Mutating a minibinder against YhbY

The target was the ribosome assembly RNA-binding protein YhbY from Clostridia.

Target sequence: MTSKQRSYLKGLAMTMEPIFQIGKSSITPEITTAIAEALEARELIKITVLKNCLDDGSAIAATLAERTHSEVVQVIGRKIVLYKPAKEEKKRKIILP

Starting binder sequence: GYSEEELDELKSKGYDIMMEVNQLVEDYEEKKPEGDEMAIRIRRKFEESERKFKSLPAEDMLNFAKRVKSEIEELIRADQ

Folding the sequences together gives this model.
């Protein structure tokens, strides 16, 4: 991912609402599957790591990206932004610069 | 002037700071009762700043975001 592509994705993500919360259970197979499905549908998602989660947010981001084959765009505060282009070309909505 | 790579870095750092400021606002809101006037004022100011930030040329984004952070921190501190 180039710096231009990363800054573009950060701009898109800035006003997005998180659609997942990772809490006390941390990463589970169920949330990992849901995240993978959301990435296919939306390509760019924001995740909140709740205060009751004891795992490090950067470590959570790295693990999720590895398991879903996505890219970590941003980890700031308790927010994680992940990107993965849709496998199906007809679902691709984000055109990277 | 700035190279394309330098402009991309200014934008990226600016977005990071704006996301950091949103976290500060959320942390403040969590400590206040529903309908708290200062929390509403701070959230409104941040949202206005967010809209302005997105309209800026790339070379101004980092410095503007730093100013937003300072202003929000000052408002939070003044309430303590």

All structures and effects here were computed by comparing predicted complexes, and none was measured.

Step 1 made four mutations in the starting binder, the first reference: Asp8Tyr, Lys11Leu, Asp16Ile and Met19Phe. The modelled interaction became much weaker, with no reliable placement of the binder. On its first helix, Asp16 had formed a salt bridge with target Lys10 and a hydrogen bond with target Gln74. Isoleucine can make neither, a plausible cost, although the other mutations may have contributed.

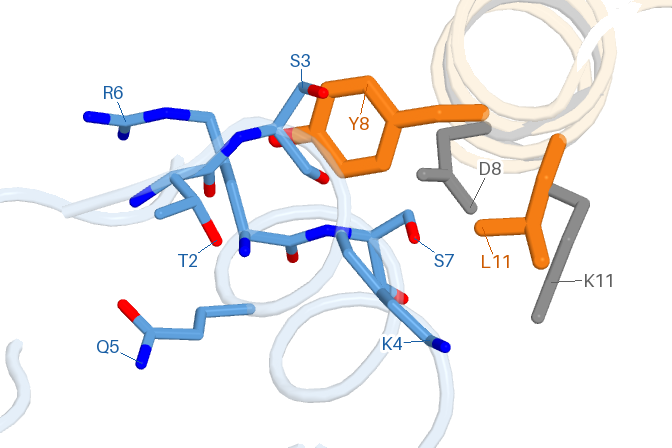
Asp8Tyr and Lys11Leu, overlaid on the reference pose near target Ser3, Lys4 and Ser7, with old side chains gray, new ones orange and target residues blue. Dashes in these pictures mark polar contacts in a single prediction; the discussion ignores those that don't recur across predictions.

Step 2 combined Asp8Glu, Met18Gln, Glu20Arg and Glu50Leu, and was predicted to weaken binding greatly. The longer Glu8 gained a hydrogen bond to target Ser7, but binder Met19 lost contact with target Lys46, and binder Phe53 with target Met14. The mutations also added net positive charge, perhaps a poor match for this lysine-rich surface.

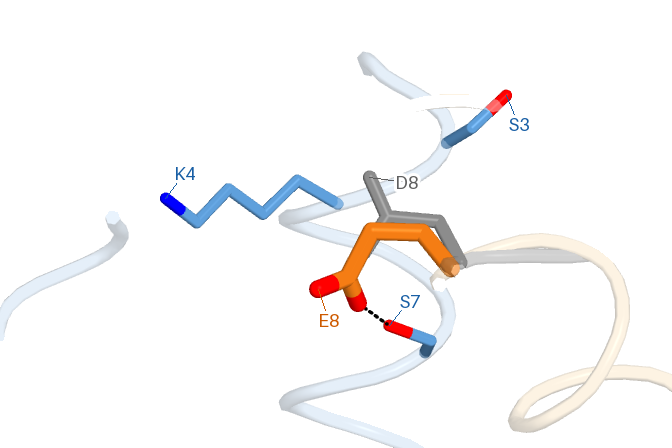
Asp8Glu with target Ser3, Lys4 and Ser7.

Step 3 introduced Ser12Thr, Asp16Ser, Asp27Gln and Lys54His. Predicted binding fell sharply, and the complex had no dependable arrangement. Binder Asp16 and Asp27 had paired with target Lys10 and Arg78, respectively. Neutralizing both may have mattered more than altering binder Lys54, which had rested against target Met14.

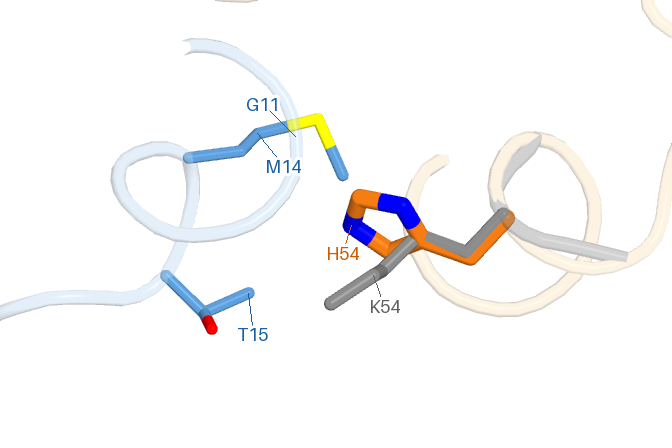
Lys54His, overlaid on the reference pose beside target Gly11, Met14 and Thr15.

Step 4 made the single mutation Met19Glu, and the modelled interaction got stronger. On the first helix, methionine had packed against target Lys46, Gln74, Ile76 and Lys79. Glutamate kept the Ile76 contact and formed a salt bridge with Lys46, suggesting that this partly hydrophobic site rewarded a carbon chain with an acidic tip. Although binder Glu50 lost contact with target Thr15, this variant became the reference.

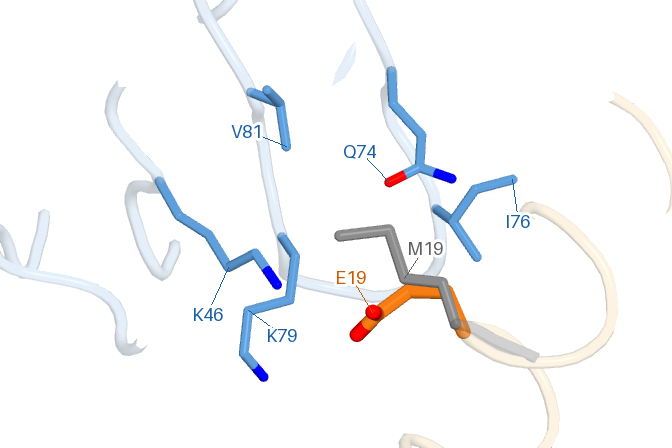
Met19Glu among target Lys46, Gln74, Ile76 and Lys79.

Step 5 tried Glu5Arg, Glu9Asn, Tyr15Leu and Glu19Phe. Binding was predicted to be far weaker, and the binder's position became uncertain. Phenylalanine could not keep the new salt bridge to target Lys46, while leucine removed the ring that had lain across target Lys10, Gly11 and Met14. Either loss could have been important.

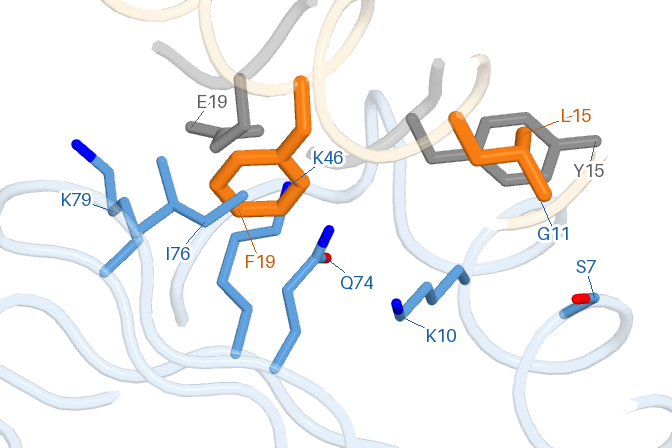
Glu19Phe and Tyr15Leu near target Lys10, Gly11, Lys46 and Ile76.

In step 6, Glu5Arg, Met18Ile, Glu19Asn and Glu50Phe greatly weakened the modelled interaction, leaving no trustworthy pose. Asparagine is shorter than glutamate and uncharged, so it could not replace the ionic link to target Lys46. Binder Met18 and Glu50 had both touched target Met14, so that patch may have suffered too.

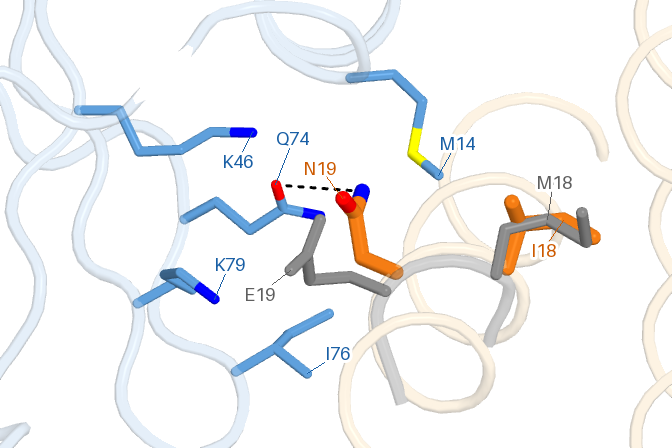
Glu19Asn and Met18Ile near target Met14, Lys46 and Ile76.

Step 7 brought together Lys11Asn, Glu19Asn, Glu20Tyr and Glu30Leu. The predicted result was much weaker binding without a well-defined complex. Three acids disappeared from the first helix, including the partners of target Lys46 and Lys51. Poorer charge complementarity was a likely cause, though no mutation was isolated.

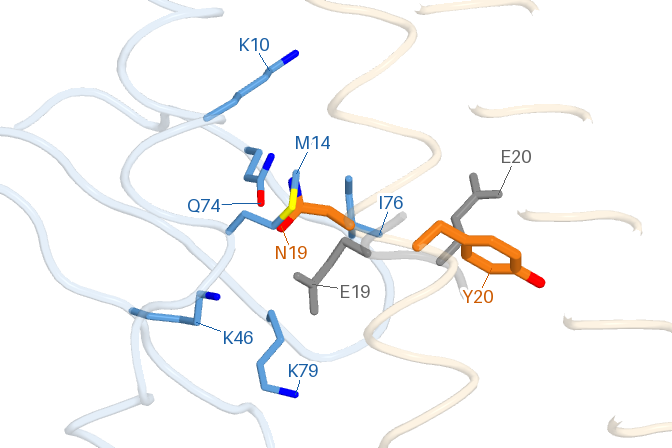
Glu19Asn and Glu20Tyr near target Lys46, Ile76 and Lys79.

Step 8 tested Lys11Ser, Tyr15Phe, Glu20Leu and Phe53Leu, which left predicted binding essentially unchanged. Phe15 covered the same target residues as tyrosine, Lys10, Gly11 and Met14, suggesting that the hydroxyl was dispensable. Binder Leu53 still packed against target Met14, and Ser11 gained a hydrogen bond to target Ser7, while Leu20 only grazed target Ile76. The step 4 design remained the reference.

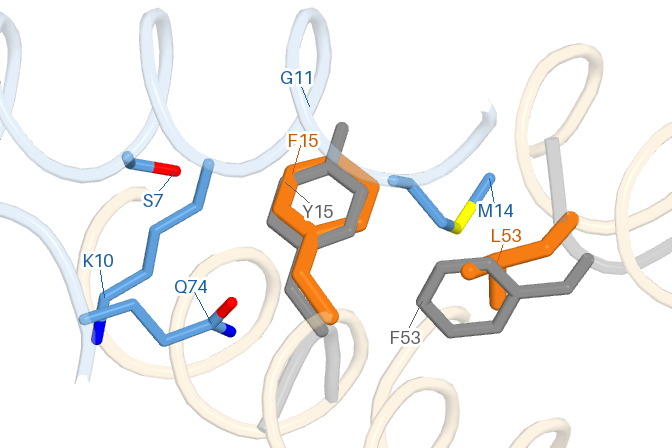
Tyr15Phe and Phe53Leu beside target Lys10, Gly11 and Met14.

With Glu4Thr, Asp8Ser, Glu19Asp and Glu30Trp in step 9, the modelled interaction became far weaker and the binder could not be placed reliably. Aspartate retained the charge at position 19 but was one carbon shorter, possibly too short to reach target Lys46. The other mutations each removed an acid, including the partner of target Lys51, so the effect of length remained unresolved.

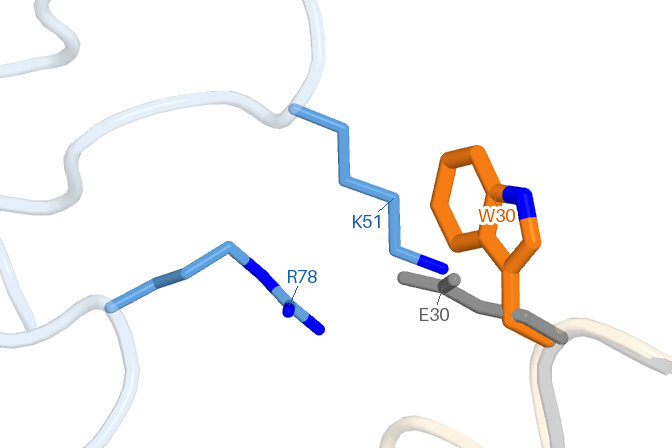
Glu30Trp, overlaid on the reference pose near target Lys51 and Arg78.

Step 10 made Asp8Gly, Asp16Leu, Gln23Ser and Glu50Pro. These were predicted to weaken binding severely, and no credible pose emerged. Leucine could not reproduce the polar bonds of binder Asp16, and serine might not reach the backbone of target Arg78 as binder Gln23 had. Glycine and proline also tend to destabilize helices, so the binder's fold may have been affected.

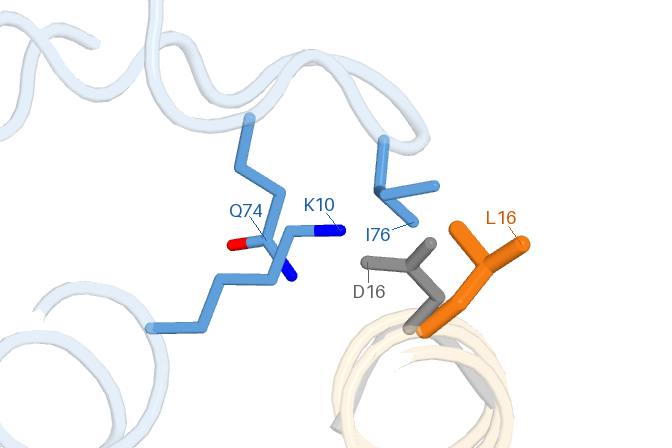
Asp16Leu, overlaid on the reference pose with target Lys10, Gln74 and Ile76.

Step 11 combined Asp8Asn, Glu50Gln, Lys52Glu and Phe53Ile, and was predicted to strengthen binding. Asn8 kept its packing against target Ser3 and Lys4 and added a hydrogen bond to Ser3, as did binder Glu5. On the second helix, Gln50 hydrogen-bonded to the backbone of target Met14 and touched target Thr15. Amides can donate hydrogen bonds where carboxylates cannot, which may have helped. Ile53 maintained contact with target Met14, whereas position 52 had no consistent target contact before or after. No single mutation could be credited, and all four entered the new reference.

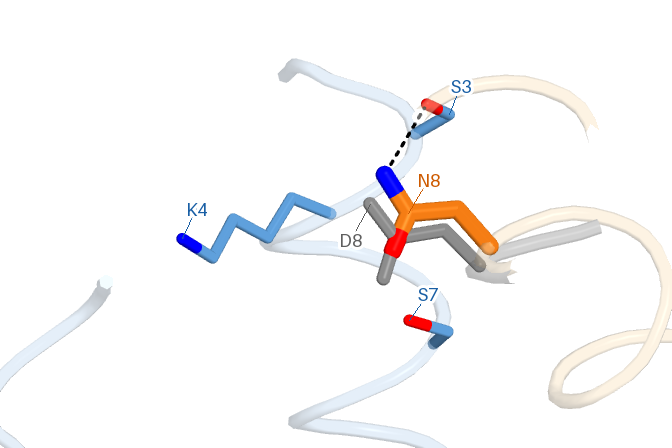
Asp8Asn with target Ser3, Lys4 and Ser7.

Step 12 made only Glu5Asp, and the modelled interaction stayed about as strong. The shorter side chain lost its hydrogen bond to target Ser3, and binder Asn8 lost its own bond to that residue. These peripheral bonds therefore seemed to contribute little. The reference kept Glu5.

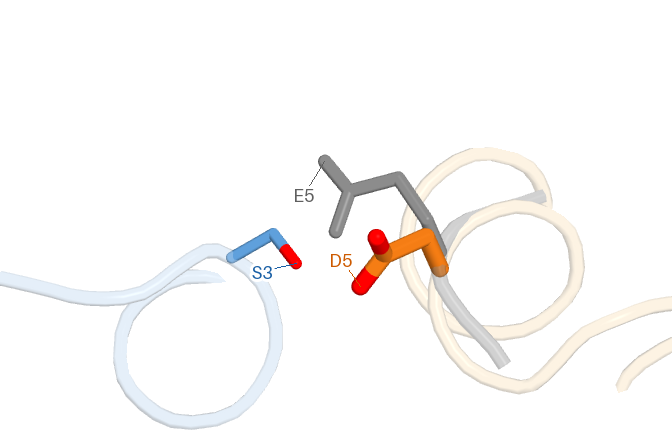
Glu5Asp beside target Ser3.

Step 13 introduced Tyr15Arg, Asp16Asn, Asn22Gln and Gln50Lys. Predicted binding dropped steeply, with the complex left poorly defined. Asparagine preserved the size of binder Asp16 but not its charge, while Arg15 put a positive group where the ring had met target Lys10. Attraction to that lysine may have turned into repulsion.

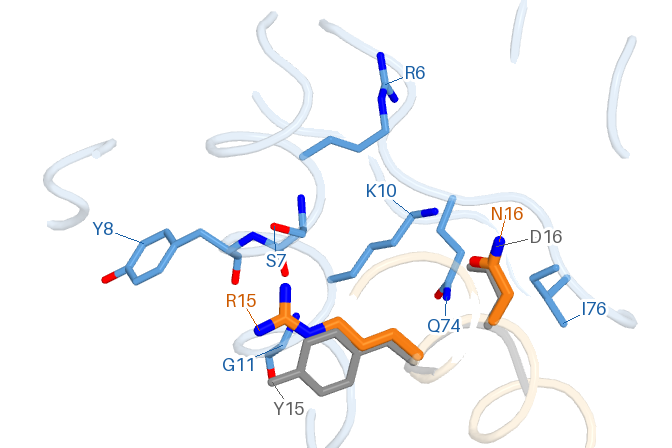
Asp16Asn and Tyr15Arg, overlaid on the reference pose near target Lys10, Gly11 and Gln74.

In step 14, Tyr15Leu, Glu20Trp, Asp27Glu and Ile53Val gave a much weaker modelled interaction and no dependable pose. Binder Tyr15 and Ile53, both contacts of target Met14, were replaced by smaller residues. Meanwhile a bulky ring replaced the acid beside target Ile76, and the partner of target Arg78 was lengthened. Lost packing or crowding could each have been responsible.

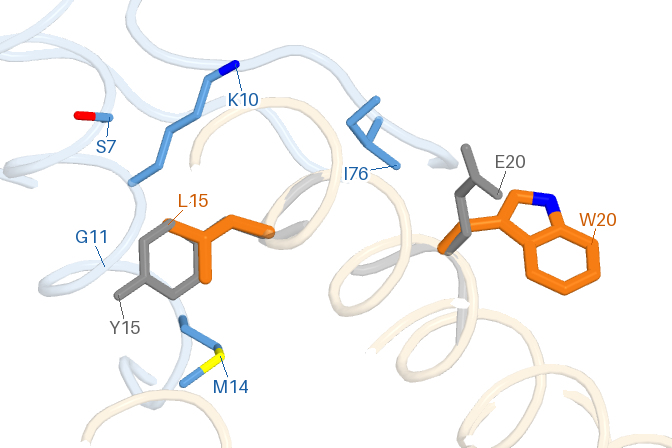
Tyr15Leu and Glu20Trp near target Lys10, Gly11, Met14 and Ile76.

Step 15 tested Tyr15Val alone, which was predicted to weaken binding greatly. Valine still touched target Lys10 and Met14 but no longer reached Gly11. Binder Gln50 also lost its packing on target Met14, and binder Glu19 on target Gln74, and a few new contacts elsewhere did not compensate. Glycine has no side chain and leaves a helix surface exposed, which a broad ring can cover. That interpretation fitted the tolerance of phenylalanine and the weak predictions for variants carrying leucine or arginine here.

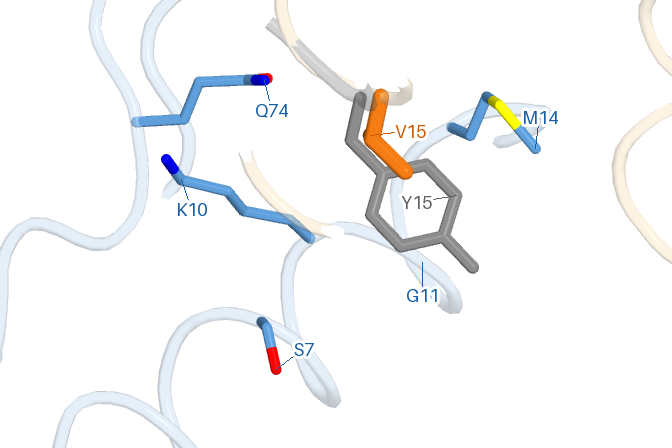
Tyr15Val beside target Lys10, Gly11 and Met14.

Step 16 tried Lys11Gln, Glu19Trp, Glu20Leu and Glu30Lys. The modelled interaction got far weaker, and the binder's placement was unreliable. Leu20 had been tolerated in step 8, so the other mutations were more suspect. Tryptophan removed the acid paired with target Lys46, and Lys30 put a like charge where glutamate had paired with target Lys51.

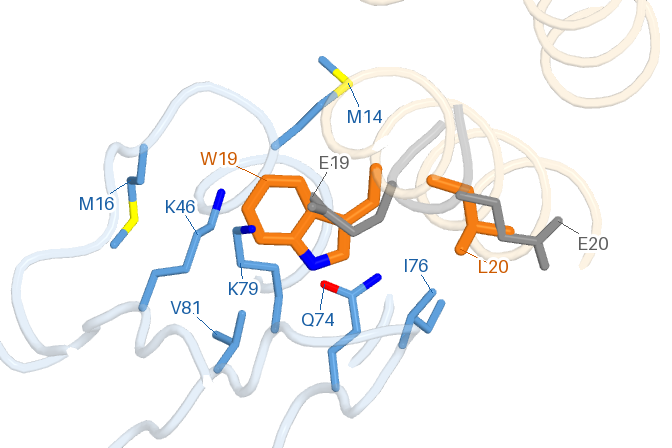
Glu19Trp and Glu20Leu near target Lys46, Ile76 and Lys79.

The best design overall came from step 11 and carried Asp8Asn, Met19Glu, Glu50Gln, Lys52Glu and Phe53Ile. It had a confidently modelled interface and was predicted to bind much more strongly than the starting binder.

Final binder sequence: GYSEEELNELKSKGYDIMEEVNQLVEDYEEKKPEGDEMAIRIRRKFEESQREIKSLPAEDMLNFAKRVKSEIEELIRADQ

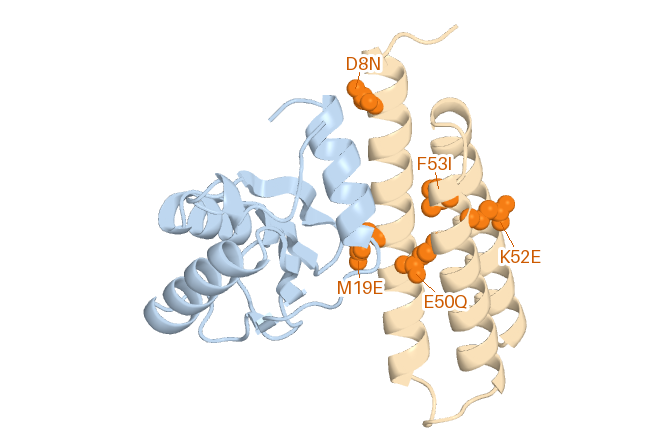
The final complex, with the target pale blue, the binder pale orange and side chains that differ from the start as orange spheres.

For this target, the predictions favored an acidic first helix with one aromatic anchor. The clearest preferences were a tyrosine or phenylalanine at binder position 15, covering target Lys10, Gly11 and Met14, and a glutamate at position 19, pairing with target Lys46 while packing on Ile76. Binder Asp16, Asp27 and Glu30 paired with target Lys10, Arg78 and Lys51, and binder Gln23 bonded to the backbone of that arginine. Every variant altering one of these four had much weaker predicted binding, though always with other mutations present. Binder Glu4 and Glu26 also formed salt bridges, with target Lys4 and Lys79.

Around target Met14, the favored design supplied Met18, a hydrogen-bonding Gln50 and a hydrophobic residue at position 53, where phenylalanine, leucine and isoleucine were all accommodated. Binder positions 5, 11 and 20 appeared more forgiving. The predictions argued against shrinking the ring at position 15, stripping away the paired acids and placing positive charges opposite the target's lysines.